The target is an HK97 gp10 family phage protein from bacteria, and the chain used here may be only one domain of it. The binder is a nanobody, a single small antibody domain that reaches its target mainly through three loops, CDR1, CDR2 and CDR3. Residues are numbered sequentially along each chain as shown.

Target sequence: MAKSRLKIKIEGADDVLRAFDRFDKASRENLRSTVRKNANALRKAIKNRAPVDSGNLRDSIAAKYDKDGLGADVGPTKPKGSHAHLLEFGTVKMPARPFITPSAEEQRPKYLDDVRKAVKGAIP

Starting nanobody: QVQLQESGGGLVQPGGSLRLSCAASGFTLSDYLMRWYRQAPGEEREFVAFIYSKIDVNNYADSVKGRFTISRDNGKNTLYLQMNSLKPEDTAVYFCVAKKSGTPPSWGQGTQVTVSS

This is the structural model for those sequences.
């Protein structure tokens, strides 16, 4: 059926790692830790902004990690989260109550800062 | 395709300043991990500084911290190294280096910096 259009992808850590000449174990683990930290923070921020009367929606908010741990998808999951797009974007009869997009915008500079810290000590 | 041309080297007295430039062509400088390396005669190439504009991070070798500043001008697609408080031990050929994920690094031909009384 329909793909979820409201998943926020935490990405780019693999590309950053590959731009540096060194692929040591510690640098890779620092980036994995950064992805986990920020995916969890985003999940919590989305849950906190979800409308109070939407317990099933809040329970649906999850993080799913890539196999290498260098990326994650964060957002509502089916079936409990099927109504997320109506709340996020609104309808002709209901005004938007965004909770995913503002959480992502808030988290983005924190994620970038954590990525910077994870790679700052690397020697190119 | 990636091409790097360093300039701005020369002879300077200890305590003096120079600004090196690295004109880049064939790529967008802000998409690459950009670095300065240097090599003194008989020595191995030594890391000096890097800037990775994609994530807005830079750092320096301990030997140049506080004296050198790496920067770029995206409009001119040019990397800079401002070198202040120069010492004789900074004498070397300075290389601009560009790296993108999945490719080997590309090196410029170098510019000579000589710090001498």

In the modelled complex, the nanobody sits across target helices and the chain end that follows them. CDR2 does much of the work. Its F50 and Y52 lie against target F20, with Y52 also touching V16 and A19. I55 rests on target V16 and V115, V57 touches R116, and the backbone of D56 hydrogen-bonds to R116. From CDR1, L33 covers target A19 and F20. From CDR3, K99 meets A19 and S101 meets R18. Framework residue F47 reaches target P124.

The site is therefore mixed: greasy patches from A19, F20, V115 and I123, with charged side chains around them. Structures and binding outcomes here are all computed estimates, and only experiments could confirm them. Whether any of these designs really binds is unknown.

Each round asks about one variant of the template, meaning the best design so far. Try answering before reading on.

## Round 1: position 52

After the Y52→A substitution in CDR2, does binding to the target go down?

Prediction: Yes, it goes down. In the template, binder Y52 lies against target V16, A19 and F20. With alanine there, the model no longer settles on a clear placement, so there are no new contacts to read. A likely reason is size: alanine is too small to replace the broad aromatic surface of tyrosine. The template keeps Y52.

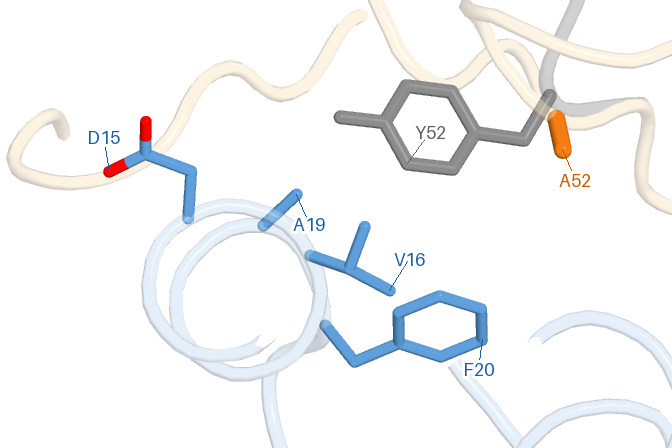
Y52→A laid onto the earlier design's pose, with the old side chain in gray, the new one in orange and target residues D15, V16, A19 and F20 in blue. Throughout, dashed lines are the polar contacts of just the one model drawn; the text goes by what most predictions agree on, which may be fewer bonds.

## Round 2: position 33

If L33→F, in CDR1, were the only difference from the template, would binding remain the same?

Prediction: No, it would decrease. Binder L33 covers target A19 and F20 in the template, while the phenylalanine variant gives no dependable pose. Both side chains are hydrophobic, so greasiness alone cannot be the issue. The larger ring may simply be too bulky for this spot, though that is an inference. L33 stays.

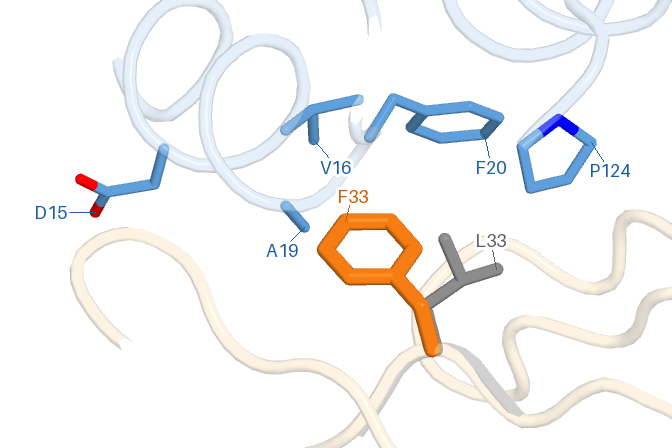
L33→F laid onto the earlier design's pose, near target residues D15, V16, A19, F20 and P124.

## Round 3: position 57

What is V57→W, in CDR2, likely to do to binding?

Prediction: Likely enhance it. Valine touches only target R116. Tryptophan keeps that contact and adds F20, V119, K120 and I123. Nearby, binder D56 gains a salt bridge with target R108, and S101 gains contact with D15. The probable reason is that a large aromatic side chain can cover hydrophobic neighbors and also lie against the long side chains of arginine and lysine. W57 enters the template.

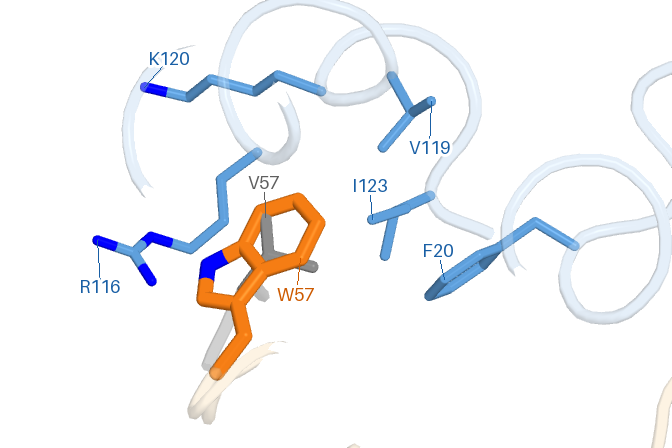
V57→W, shown with target residues F20, R116, V119, K120 and I123.

## Round 4: position 99

Is binding to the target diminished in the K99→F variant, changed in CDR3?

Prediction: Yes, diminished. In the template, the side chain of binder K99 hydrogen-bonds to the backbone of target R18, forms a salt bridge with D21 and rests on A19. Phenylalanine keeps only a faint touch on A19, and binder S101 loses its contact with D15. The inference is about charge: phenylalanine has none to offer D21. K99 remains.

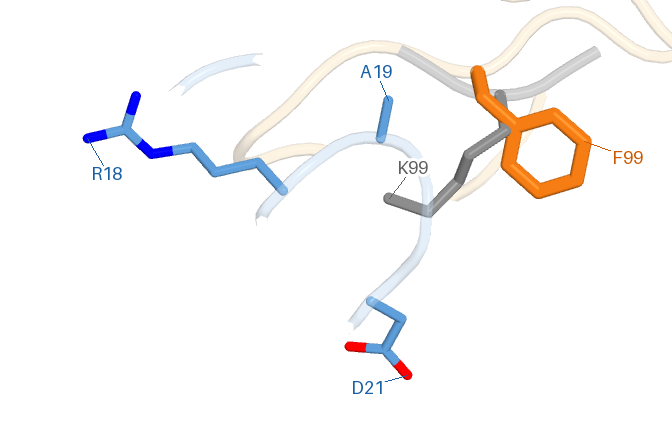
K99→F, shown with target residues R18, A19 and D21.

## Round 5: positions 52 and 59

Is the Y52→D/N59→Q variant, with both substitutions in CDR2, predicted to be the better binder here?

Prediction: No, it is predicted to be far worse. Y52 had its contacts with target V16, A19 and F20, whereas N59 had no steady contact to lose. The model finds no reliable placement for the double variant. Putting a negative charge beside a largely hydrophobic patch is a plausible cause, but the two substitutions were made together and their shares cannot be separated. Neither is carried forward.

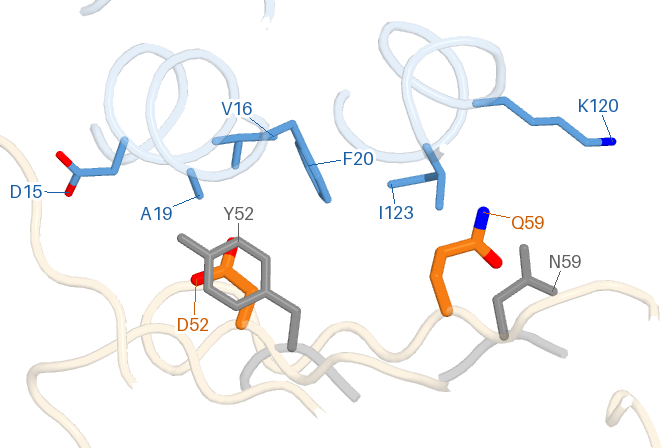
Y52→D/N59→Q, shown with target residues D15, V16, A19, F20, K120 and I123.

## Round 6: positions 29 and 57

After the L29→I/W57→V substitution, in CDR1 and CDR2, does binding to the target go down?

Prediction: Yes, and by a large margin. Binder L29 has no steady target contact in the template, while W57 spans F20, R116, V119, K120 and I123. The variant has no trustworthy pose. Round 3 already compared valine and tryptophan at 57 and favored tryptophan, so losing that aromatic surface probably contributes. What isoleucine at 29 adds is unresolved. The template keeps L29 and W57.

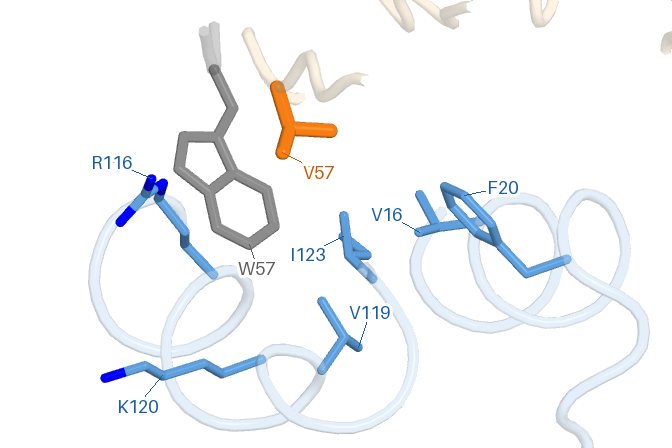
W57→V, shown with target residues V16, F20, R116, V119, K120 and I123.

## Round 7: position 52

If Y52→M were the only difference from the template, would binding remain the same?

Prediction: No, it would decrease greatly. Methionine is hydrophobic and fairly long, yet the model cannot place this variant clearly against target V16, A19 and F20, where Y52 sat. Together with the alanine result, this suggests that general greasiness is not enough, and that the aromatic ring of tyrosine matters. Y52 is retained.

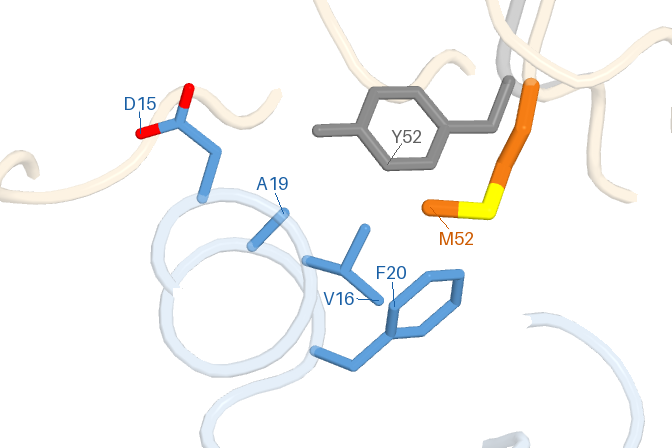
Y52→M laid onto the earlier design's pose, near target residues D15, V16, A19 and F20.

## Round 8: position 56

What is D56→M, in CDR2, likely to do to binding?

Prediction: Likely diminish it. Binder D56 holds a salt bridge with target R108 and also touches L112. Methionine has only weak contact with those two residues, and neighboring I55 loses its hold on V115. The simplest inference is charge: an acid can pair with arginine, and neutral methionine cannot. D56 stays in the template.

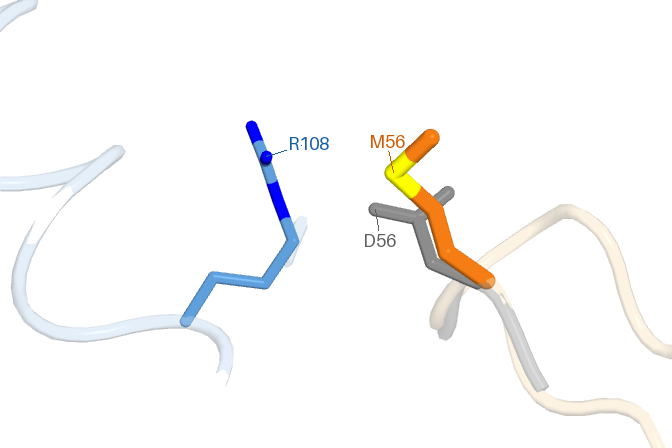
D56→M, with the old binder laid onto the new pose, near target residue R108.

## Round 9: position 50

Is binding to the target diminished in the F50→W variant, changed in CDR2?

Prediction: Yes, diminished. The contacts at this position do not say why, since tryptophan touches target F20 and I123 just as phenylalanine did. Binder N59 even gains a side-chain hydrogen bond to the backbone of P124. The losses are next door, where I55 gives up L112 and V115. Perhaps the larger side chain disturbs its surroundings, but that is only an inference. F50 remains.

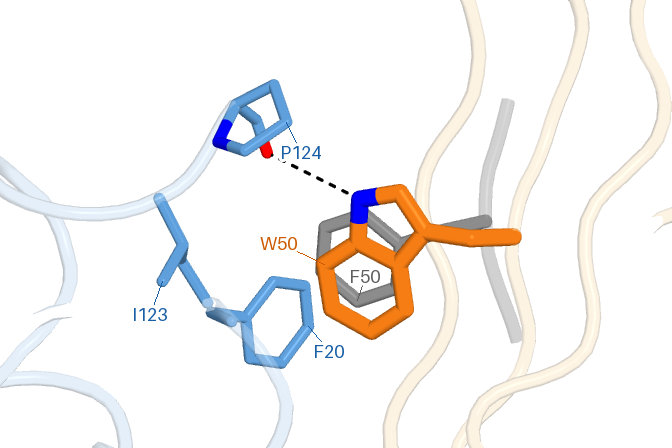
F50→W, shown with target residues F20, I123 and P124.

## Round 10: position 50

Is the F50→Q variant predicted to be the better binder here?

Prediction: No, it is predicted to be worse. Where F50 rests firmly on target F20 and I123, glutamine makes only slight contact with them and with P124. N59 picks up I123, but L33 loses A19, I55 loses V16, and K99 loses its hydrogen bond to the backbone of R18. Polar glutamine is probably a poor partner for these hydrophobic residues. The template is unchanged.

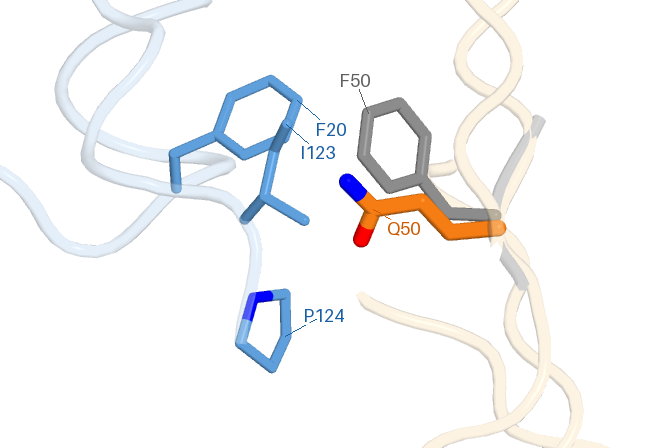
F50→Q, shown with target residues F20, I123 and P124.

## Round 11: positions 55 and 57

After the I55→L/W57→V substitution in CDR2, does binding to the target go down?

Prediction: Yes, it goes down. The binder shifts in its modelled pose. Residue 55 keeps its contact with target V115 and its backbone hydrogen bond to R116, but trades V16 and L112 for V119. Residue 57 shrinks to a light touch on R116 and V119. Elsewhere, F50 loses I123, Y52 loses A19, and K54 loses a salt bridge with D15. The smaller side chain at 57 is a likely contributor, but this pairing cannot show what leucine at 55 does. Both substitutions are dropped.

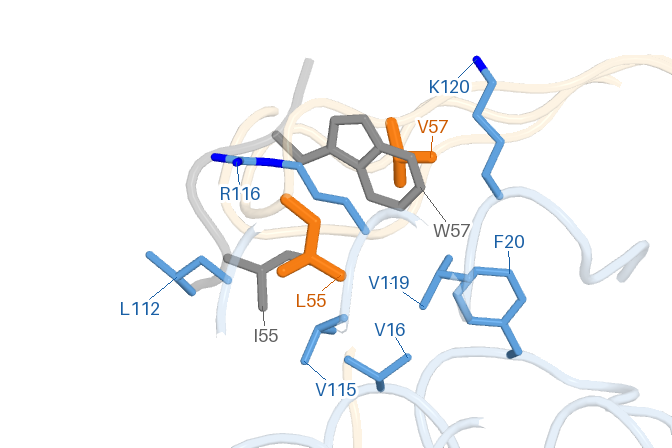
I55→L/W57→V, shown with target residues V16, F20, L112, V115, R116, V119 and K120.

## Round 12: positions 33 and 59

If L33→H/N59→F, in CDR1 and CDR2, were the only difference from the template, would binding remain the same?

Prediction: No, it would decrease greatly. L33 covers target A19 and F20 in the template, and N59 has no steady contact. The model gives the pair no dependable pose. Histidine is more polar than leucine, which may suit A19 and F20 poorly, but the effect of phenylalanine at 59 is not isolated. L33 and N59 both stay.

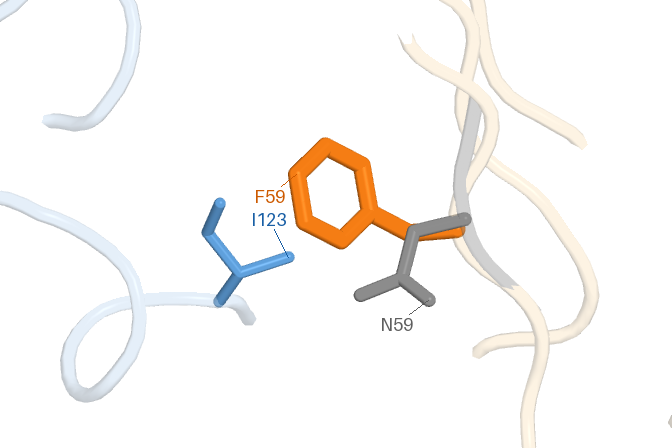
N59→F laid onto the earlier design's pose, near target residue I123.

## Round 13: position 57

What is W57→E likely to do to binding?

Prediction: Likely diminish it, and by a large margin. An acid might seem attractive beside target R116 and K120, which are both positively charged. Yet the variant has no clear placement, so no such pairing can be read from it. The inference is that charge does not make up for the lost aromatic surface, which also covered F20, V119 and I123. W57 holds its place.

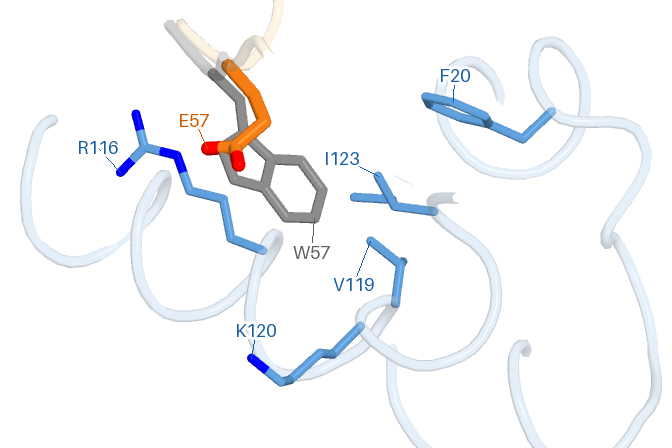
W57→E, shown with target residues F20, R116, V119, K120 and I123.

## Round 14: position 57

Is binding to the target diminished in the W57→G variant?

Prediction: Yes, greatly diminished. Glycine has no side chain beyond a hydrogen, and only a trace of contact with target R116 survives from the broad surface W57 covered. Binder D56 also loses its salt bridge with R108. Loss of bulk is the natural inference. The template still carries W57.

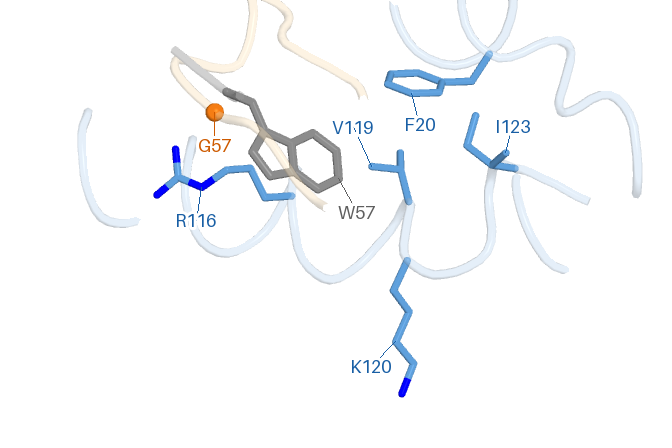
W57→G, shown with target residues F20, R116, V119, K120 and I123.

## Round 15: positions 33 and 59

Is the L33→V/N59→Y variant predicted to be the better binder here?

Prediction: Yes, it is predicted to be better. Valine at 33 leaves target F20 but touches D15, V16 and A19. Tyrosine at 59, where asparagine had no steady contact, now meets K120, I123 and P124, and its side chain hydrogen-bonds to the backbone of P124. Binder R35 gains contact with A19 and F20, plus a side-chain hydrogen bond to the backbone of A19. In exchange, Y52 loses A19 and F20, and I55 loses V16. Tyrosine's aromatic, partly polar side chain plausibly helps, but the two substitutions are not separated. Both join the template.

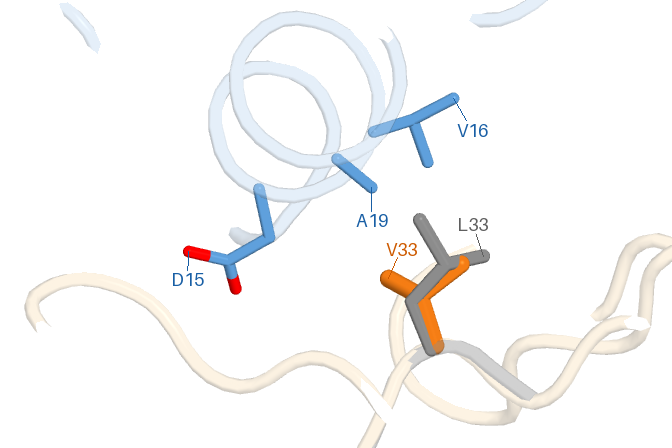
L33→V, with the old binder laid onto the new pose, near target residues D15, V16 and A19.

## Round 16: position 55

After the I55→L substitution, does binding to the target go down?

Prediction: No, it goes up instead. The contacts do not explain this. In the current template, I55 touches target G12, A13 and V115, and its backbone hydrogen-bonds to R116. Leucine keeps all of these except V115, and binder Y52 loses V16. Leucine and isoleucine have the same size and similar greasiness, so any benefit may lie in a subtle difference of fit. L55 is carried forward.

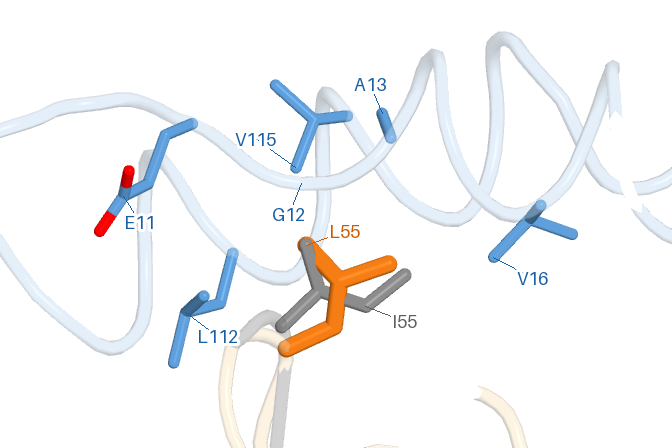
I55→L, shown with target residues E11, G12, A13, V16, L112 and V115.

## Round 17: position 57

If W57→V were the only difference from the template, would binding remain the same?

Prediction: No, it would decrease greatly. In this template, W57 lies against target R116, V119, K120 and I123. With valine, the model offers no firm pose. The earlier inference still fits: valine is too small to replace the wide aromatic surface. W57 stays.

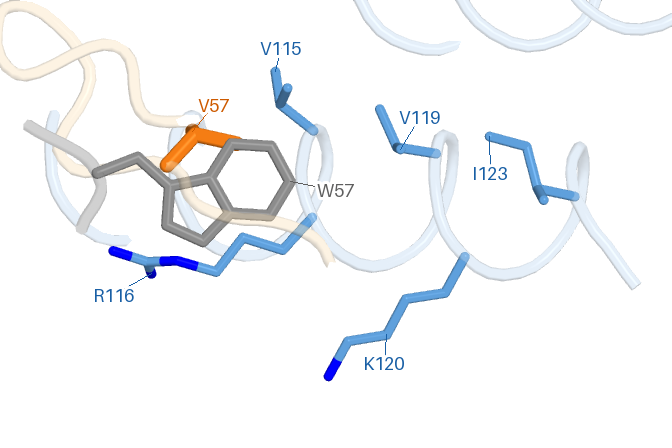
W57→V, shown with target residues V115, R116, V119, K120 and I123.

## The final design

The best design overall is the template from round 16. It carries L33→V, I55→L, V57→W and N59→Y, and its predicted binding is far better than that of the starting nanobody.

Final nanobody: QVQLQESGGGLVQPGGSLRLSCAASGFTLSDYVMRWYRQAPGEEREFVAFIYSKLDWNYYADSVKGRFTISRDNGKNTLYLQMNSLKPEDTAVYFCVAKKSGTPPSWGQGTQVTVSS

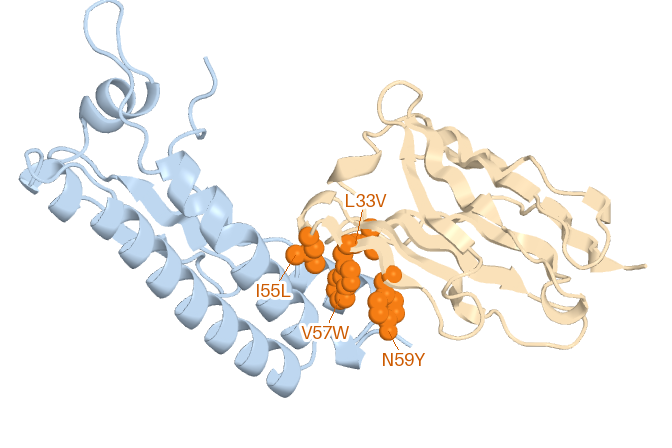
The whole final complex, with the target in pale blue, the binder in pale orange and the side chains that differ from the start as orange spheres.

## What this target wants from a binder

The predictions favor a broad aromatic side chain at position 57, set against target R116, V119, K120 and I123. Tryptophan is the clearest lesson of the series: valine, glutamate and glycine each lower the predicted binding when tested alone.

Position 50 favors phenylalanine, which covers F20 and I123. Polar glutamine and larger tryptophan both fare worse. Position 52 favors tyrosine over alanine and methionine, and the aspartate variant also did badly, though alongside a second substitution. The role of Y52 changes along the way. In the final model it touches G12 and D15 and hydrogen-bonds to D15, and no replacement was tried in that setting.

Charge matters at the edges. D56 pairs with target R108, and methionine there is predicted to be worse. K99 did better than phenylalanine; its contact with A19 remains in the final model, but its salt bridge with D21 does not.

Some lessons are less certain. Valine at 33 and tyrosine at 59 arrived together, so their credit is shared. Phenylalanine at 33 did poorly alone, which hints at a limit on size. Leucine at 55 is favored in the later template, without a clear reason in the contacts. The effect of position 29 is still open.

In short, the predictions favor keeping aromatic cover over the F20 and I123 region, an acid facing R108 and a compact hydrophobic residue near A19. They advise against shrinking or charging position 57, and against trading F50 for a polar side chain.